The target was a DUF1450 domain-containing protein from Chloroflexota.

Target sequence: MPKNSHKVKLALKYCGSCNPHVDLTRIARHLTKVAEARGDFQLVPLPEDGIDVVVILCGCPRACGNKAEVRARAGQSLLTAGESVNGRHVPEAHLPSTVEQELIKILDS

Starting nanobody (VHH), numbered sequentially rather than by an antibody scheme: QVQLQESGGGLVQPGGSLRLSCAASGSIDDIETIGWYRQPPGKQREWVATIFLGGIILYADSVKGRFAISRDNAKNTVYLQMNDLKPEDTAVYYCNAEADDEHSWGQGTQVTVSS

Structure prediction before any mutation:
């Protein structure tokens, strides 16, 4: 496969005002490992320009960080809110792998 | 309202080291991320390193292995240890804090790497 010059940029957005029901750090750490293993995307902070995907990490179902201005920073968004990913229930133990799977669908589409 | 003050910049020879400090004050309990950015002469500001609430750390590829970000929660201060400095690291370095979707920036500290 030809290498295009740039990695896909994924921004992480933590939900700052939720009382978390789940451990968001486990999800973020897992995504860091996936990024290192794959090499076709990198995790960046939200102030960065050129963001392709924003992953919104909310520890509770209220999803306070899922704001229009956050979603507007990227072409696509992926929401985890409590025990859900994009509105589907996902047990906490499966959140890291489910977020990875949804992210890979976005990257490979 | 978060206020940030950078310090520790200066003139250094290639291969040298500097440690930058970013002291945060004000409404610091809501800070989600603190990061370092730099603006080289005549170029756009670029991301360097970030530390998230919970301790996740990210680095730009250009500095990975040479720079280390750390936090002292007792002092509300984030550090950027810069080793093996190169002329291309010359820039004004800015600290940024994200709290509640708001971004606060410091005034910057100049780092010049020249022989």
């Amino acid at each position: 496969m030809p290498k295009n010059s740039h990695k896909v940029k994924l921004a992480l957005k933590y939900c700052g005002s939720c009382n978390p029901h789940v451990d968001l750090t486990r999800i973020a750490r897992h995504l860091t490992k996936v990024a290192e293993a794959r090499g076709d995307f990198q995790l960046v902070p939200l102030p960065e320009d050129g963001i392709d995907v924003v992953v919104i990490l909310c520890g509770c179902p209220r999803a306070c960080g899922n704001k229009a201005e956050v979603r507007a920073r990227a072409g696509q968004s992926l929401l985890t809110a409590g025990e859900s990913v994009n509105g589907r229930h996902v047990p906490e133990a499966h959140l890291p792998s489910t977020v990875e799977q949804e992210l890979i669908k976005i990257l490979d589409s | 309202q978060v206020q940030l003050q950078e310090s520790g910049g200066g003139l250094v020879q290639p291969g040298g080291s500097l440690r930058l400090s970013c002291a945060a004050s004000g409404s610091i309990d809501d800070i989600e991320t603190i990061g370092w950015y730099r603006q080289p002469p005549g170029k756009q500001r670029e991301w360097v390193a970030t530390i998230f609430l919970g301790g996740i750390i990210l680095y730009a590829d250009s500095v990975k292995g040479r720079f280390a970000i750390s936090r002292d929660n007792a002092k509300n201060t984030v550090y950027l240890q810069m080793n093996d400095l190169k002329p291309e690291d010359t820039a004004v370095y800015y600290c940024n804090a994200e709290a509640d979707d708001e971004h606060s920036w410091g005034q910057g500290t100049q780092v010049t790497v020249s022989s």

All structures and binding effects described here were predicted by computation, not measured.

Trial 1 introduced E32L into CDR1 of the nanobody, and predicted binding was stronger. Glu32 had formed a salt bridge with target Lys13 and a hydrogen bond to the backbone of target Gly16. Leucine gave up both but still lay against Gly16, and the binder's framework Trp47 gained contact with target Glu48. Because binder Glu98 and Asp101 also paired with Lys13, the charge at position 32 may have been dispensable. This variant became the baseline, the design against which the next mutations were compared.

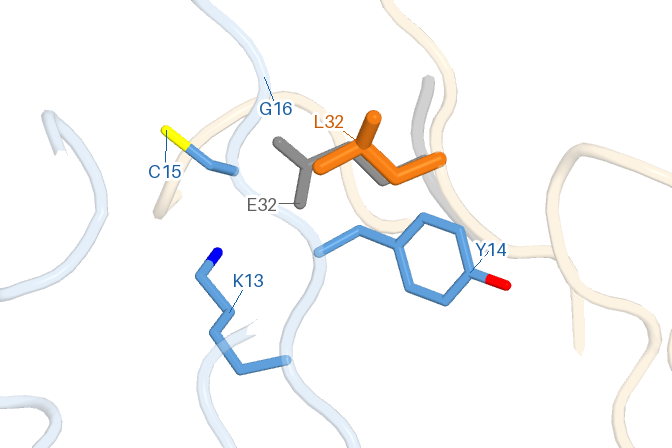
E32L is shown with the old side chain in gray, the new one in orange, and target Lys13, Tyr14, Cys15 and Gly16 in blue. Each close-up shows one of several predicted models, with close polar atoms joined by dashes; the text goes by what most predictions agree on, which may be fewer bonds.

Trial 2 combined F52W/I56L/L58P/D101E, and the modelled interaction became much weaker. In the baseline's CDR2, Phe52 rested on target Leu12 and Tyr14, Ile56 on a target helix, and Leu58 on target Leu43 and Val44. In CDR3, Asp101 paired with target Lys13 and Lys67. The variant could not be placed reliably on the target, so no single mutation could be blamed, and all were discarded.

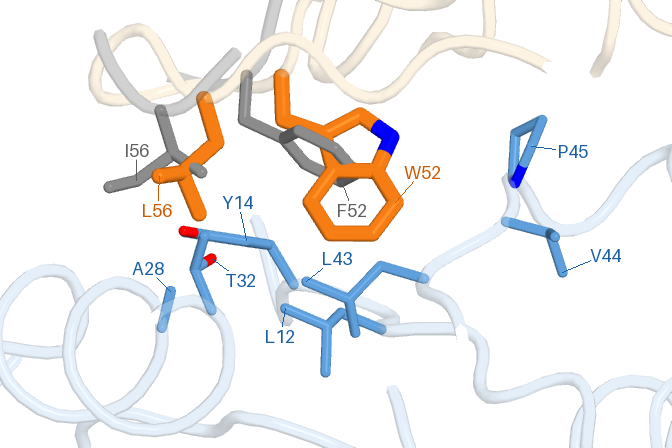
I56L and F52W are shown with nearby target residues, including Leu12, Tyr14, Ala28 and Pro45.

In trial 3, the CDR3 mutation H103F was predicted to be harmless but of no clear benefit. His103 contacted Pro47 in a target loop, and phenylalanine reached both Pro47 and the adjacent Leu46. The broader nonpolar contact evidently counted for little in this background, and the baseline kept histidine.

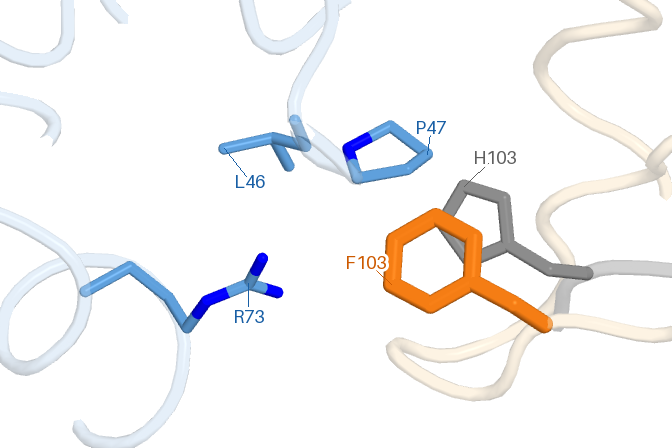
H103F is shown beside target Leu46, Pro47 and Arg73.

Trial 4 tested L32I/L53I/G54D/I56Y, which was computed to be unfavorable. Binder Leu32 had contacted target Gly16, while binder Leu53 and Gly54 only grazed target Tyr14 and Thr25, respectively. Binder Ile56 had sat against Thr25, Ala28 and Arg29 of the target helix. Larger side chains at 54 and 56 might have crowded that helix, but the variant's placement was too uncertain to tell. The baseline was unchanged.

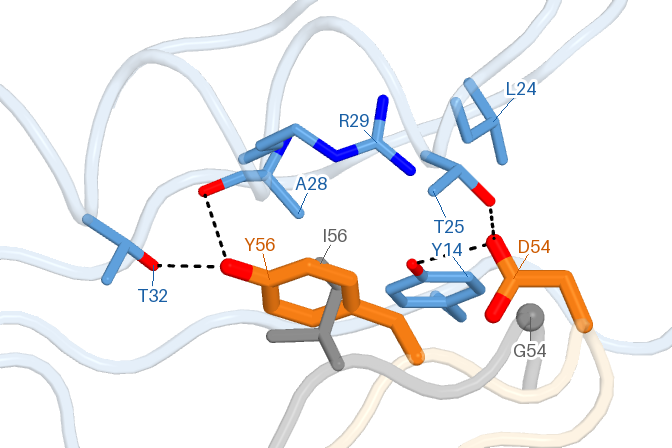
I56Y and G54D are shown with target Tyr14, Leu24, Thr25, Ala28, Arg29 and Thr32.

With L32F/F52I/I56P/N96L in trial 5, predicted binding was weaker. Phe32 met target Tyr14 and Cys15 instead of Gly16, and Ile52 kept target Tyr14 but lost Leu12. Pro56 exchanged Thr25 for Thr32 on the target helix, while position 96 remained at the fringe of target Pro47. The backbone of binder Gly54 gained a hydrogen bond to target Arg29, but binder Trp47, Thr50 and Leu58 lost contact with target Glu48, Pro45 and Val44, respectively. These scattered losses may have outweighed the gains, and the set was dropped.

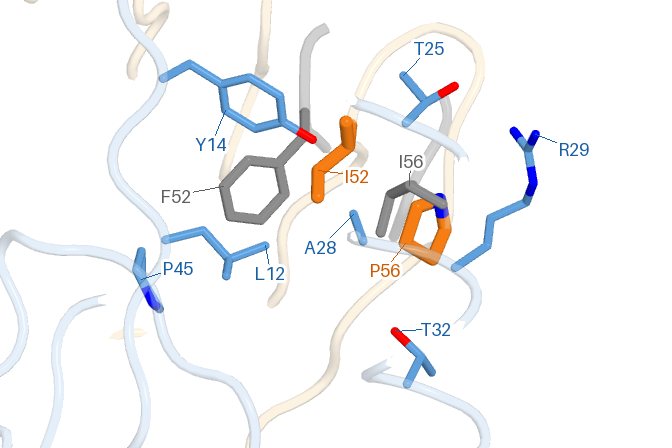
I56P and F52I are shown among target residues including Leu12, Tyr14, Ala28, Arg29 and Thr32.

Trial 6 made I56L alone, and the modelled interaction got stronger. Leucine retained target Ala28 and Arg29 but gave up Thr25. Elsewhere, binder Leu32 gained target Cys15, and binder Trp47 lost target Glu48. These exchanges did not clearly explain the improvement, although leucine, which branches farther from the backbone than isoleucine, may have fitted the helix more comfortably. I56L was carried forward.

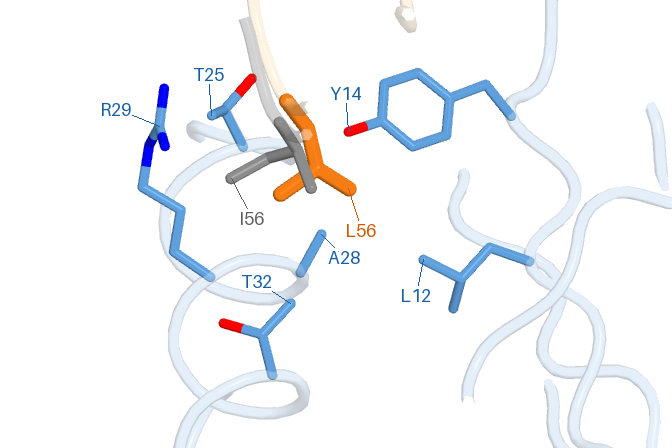
I56L is shown with target Leu12, Tyr14, Thr25, Ala28, Arg29 and Thr32.

In trial 7, D30G/F52Y/A99L/H103F was predicted to be helpful. Tyr52 preserved the aromatic contact with target strand residues Leu12 and Tyr14, and Phe103 again added target Leu46 to Pro47. Binder positions 30 and 99 had no consistent target contact before or after. Binder Leu32 loosened from target Cys15 and Gly16, as did binder Trp47 from target Val44. H103F alone had been neutral earlier and the other mutations were not isolated, so the gain could be credited only to the group. All four entered the baseline.

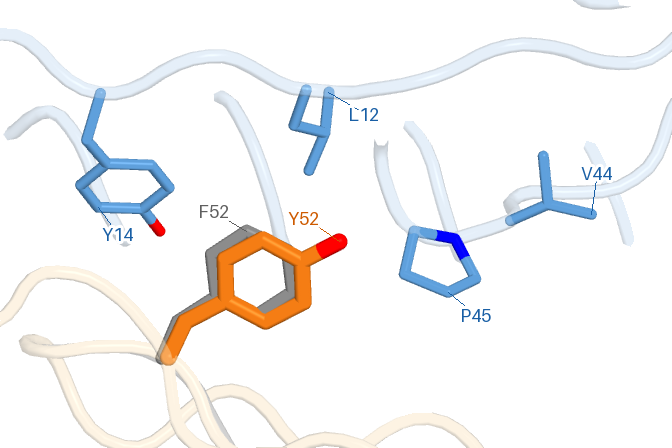
F52Y is shown beside target Leu12, Tyr14, Val44 and Pro45.

Trial 8, I28V, left predicted binding about the same. Neither side chain at this CDR1 position touched the target consistently, which probably explained why removing a methyl group mattered so little. Ile28 was retained.

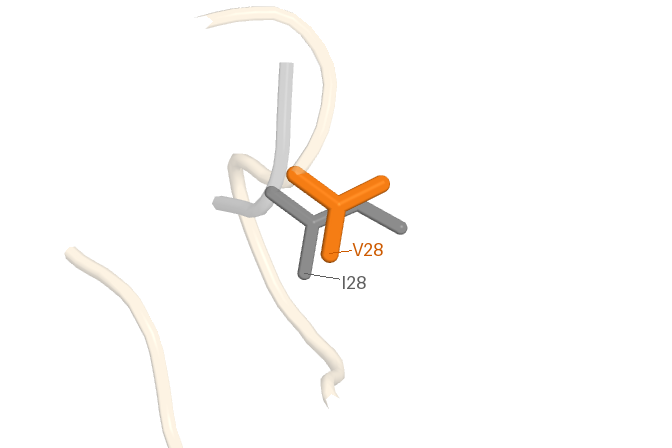
I28V is shown with no target residue close enough to be drawn.

Trial 9 introduced L56P, which was computed to be strongly unfavorable. In the current baseline, Leu56 lay against target Arg29, and proline contacted both Arg29 and Ala28. Binder Leu53 settled against target Tyr14, with a backbone hydrogen bond, and the backbone of binder Gly54 bonded to Arg29. These added contacts did not account for the loss. Proline restricts the backbone and lacks an amide hydrogen, so it may have strained CDR2. The mutation was rejected.

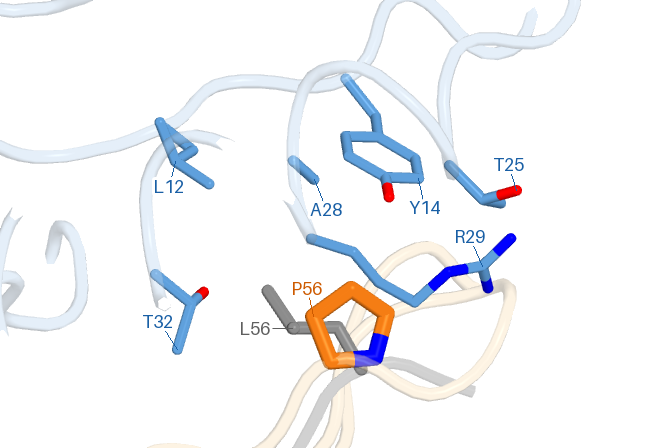
L56P is shown near target residues including Tyr14, Ala28 and Arg29.

The charge reversal D101R in trial 10 weakened the modelled interaction. Asp101 had formed salt bridges with target Lys13 and Lys67, despite lying near the negatively charged target Glu69. Arginine paired with Glu69 instead, losing both lysine bridges and placing a positive charge beside Lys67. Binder Tyr37 gained target Pro45, and the backbone of binder Leu99 bonded to Lys13, but pairing with the lysines appeared to be worth more. Asp101 stayed.

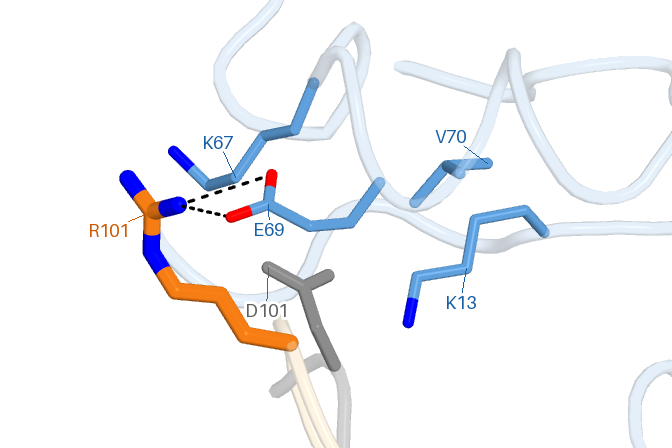
D101R is shown with target Lys13, Lys67, Glu69 and Val70.

In trial 11, D101E was computed to be roughly neutral. The longer glutamate kept the salt bridge with target Lys67 and the contact with target Glu69, but lost the bridge to target Lys13. Together with the arginine result, this suggested that a negative charge near Lys67 mattered more than reaching both lysines. The baseline kept aspartate.

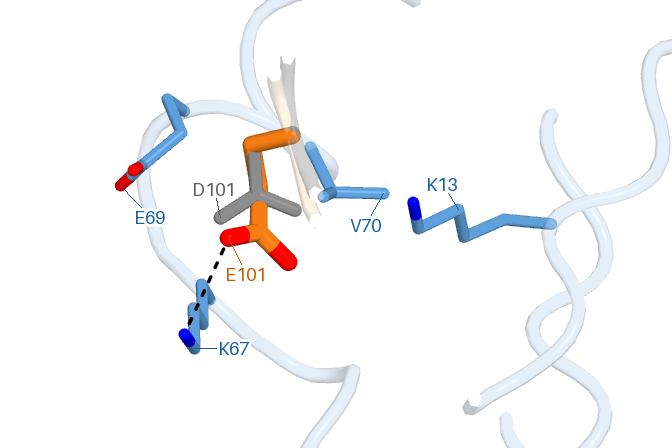
D101E is shown beside target Lys13, Lys67, Glu69 and Val70.

Trial 12 combined L56D/N96M/E98K/D101K, and predicted binding was far weaker. The mutations put a charge where Leu56 had lain against target Arg29, altered a residue that only brushed target Pro47, and reversed both acidic partners of target Lys13. No reliable binding arrangement emerged. Repulsion from target Lys13 and Lys67 was a plausible cause, although the mutations could not be judged separately. None was kept.

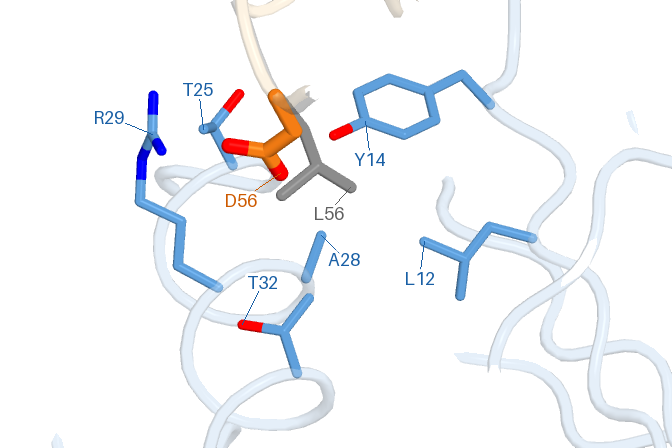
L56D is shown with the variant laid onto the baseline's pose, near target residues including Thr25, Ala28 and Arg29.

In trial 13, L56I/D100E/D101E/F103N was predicted to be very harmful. Ile56 added target Ala28, and binder Glu98 gained target Leu46, but the mutated CDR3 positions all lost contacts. Glu100 lacked the backbone hydrogen bond that Asp100 had made to target Lys13, and Glu101 bridged only to target Lys67. The small, polar Asn103 lost Leu46 and scarcely reached target Pro47. A general loosening of CDR3 may have contributed, and the baseline stood.

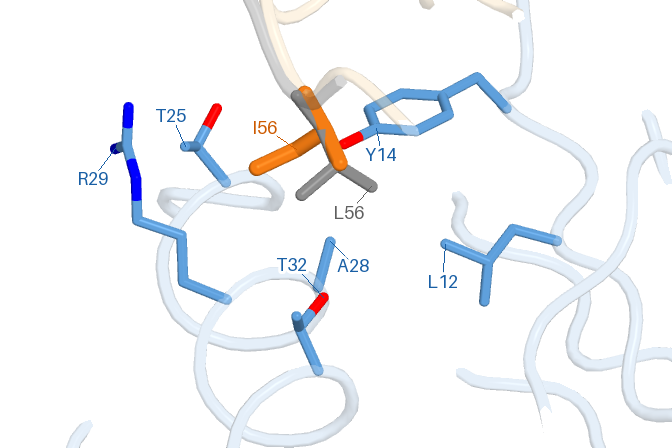
L56I is shown with target Leu12, Tyr14, Thr25, Ala28, Arg29 and Thr32.

Trial 14 tested D100W, and the modelled interaction became much weaker. Tryptophan kept the backbone hydrogen bond to target Lys13 and added contact with target Cys15, while the backbone of binder Leu99 also bonded to Lys13. Binder Asp101, however, lost its salbridge to that lysine. D101E had tolerated the same loss, so the added bulk or the removal of a negative charge near the target lysines seemed a likelier cause. Asp100 was retained.

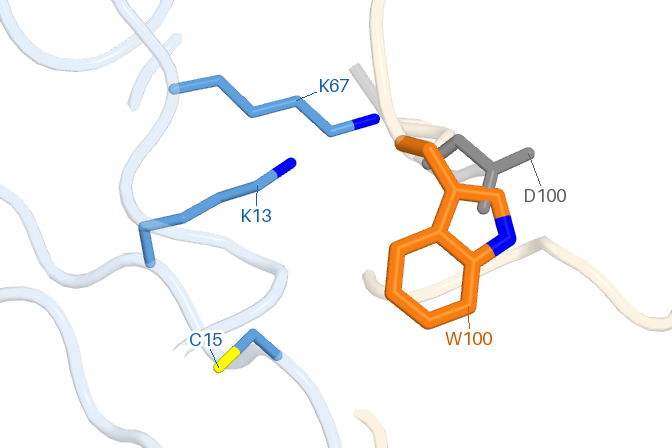
D100W is shown beside target Lys13, Cys15 and Lys67.

Trial 15 made the reversion L56I alone, which was computed to be unfavorable. Isoleucine touched target Thr25 and Ala28 as well as Arg29, yet leucine was again preferred, as in trial 6. Side-chain shape apparently mattered more than how much of the helix was covered. Leu56 remained in the baseline.

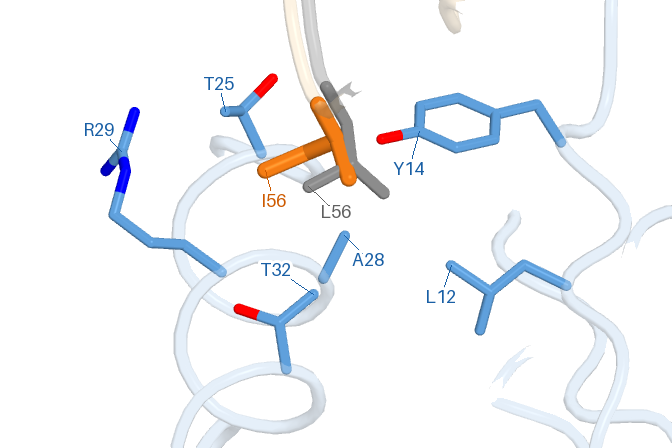
L56I is shown near target residues including Thr25, Ala28, Arg29 and Thr32.

With L32I in trial 16, predicted binding was weaker. Leu32 only skimmed the target segment from Lys13 to Gly16, whereas isoleucine sat firmly against Tyr14 and Gly16. Binder Asp100 lost its backbone hydrogen bond to target Lys13, suggesting that the closer CDR1 contact came at the expense of CDR3. The mutation was not adopted.

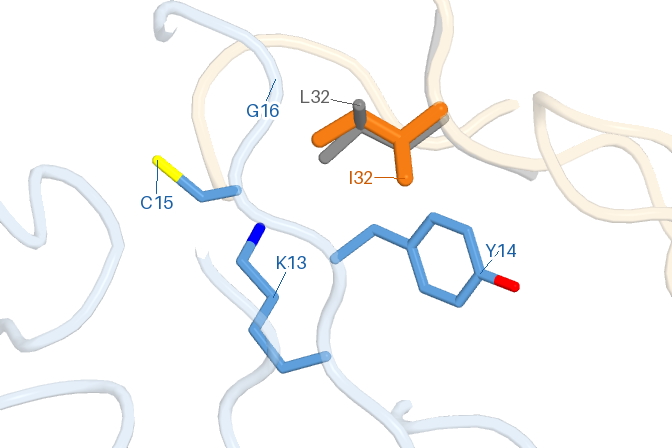
L32I is shown with target Lys13, Tyr14, Cys15 and Gly16.

The best design overall was the baseline established in trial 7, carrying D30G/E32L/F52Y/I56L/A99L/H103F. Its predicted binding was far stronger than that of the starting nanobody, and its interface was modelled with confidence.

Final sequence: QVQLQESGGGLVQPGGSLRLSCAASGSIDGILTIGWYRQPPGKQREWVATIYLGGLILYADSVKGRFAISRDNAKNTVYLQMNDLKPEDTAVYYCNAELDDEFSWGQGTQVTVSS

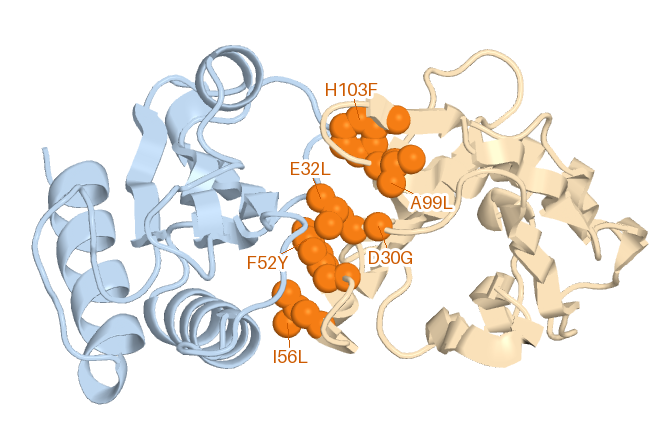
The whole final complex is shown with the target in pale blue, the binder in pale orange, and side chains that differ from the start as orange spheres.

Taken together, the predictions favored an acidic CDR3 facing target Lys13 and Lys67. Binder Glu98 paired with Lys13, Asp100 bonded to it through the backbone, and Asp101 bridged both lysines, although glutamate served about equally well at 101. The rest of the interface was largely nonpolar. In CDR2, the aromatic Tyr52 covered target Leu12 and Tyr14, Leu56 lay against target Arg29, and Leu58 met target Leu43. Binder Tyr37, Trp47 and Phe103 covered the target loop from Pro45 to Pro47, with histidine comparable at 103 when that exchange was tested alone. Leucine was preferred over glutamate or isoleucine at binder position 32, and over isoleucine at 56.

The predictions argued against proline at binder position 56, tryptophan at 100 and a positive charge at 101. Several variants gained contacts while their predicted binding weakened, so matching charge and side-chain shape appeared to be a better guide for this target than adding contact.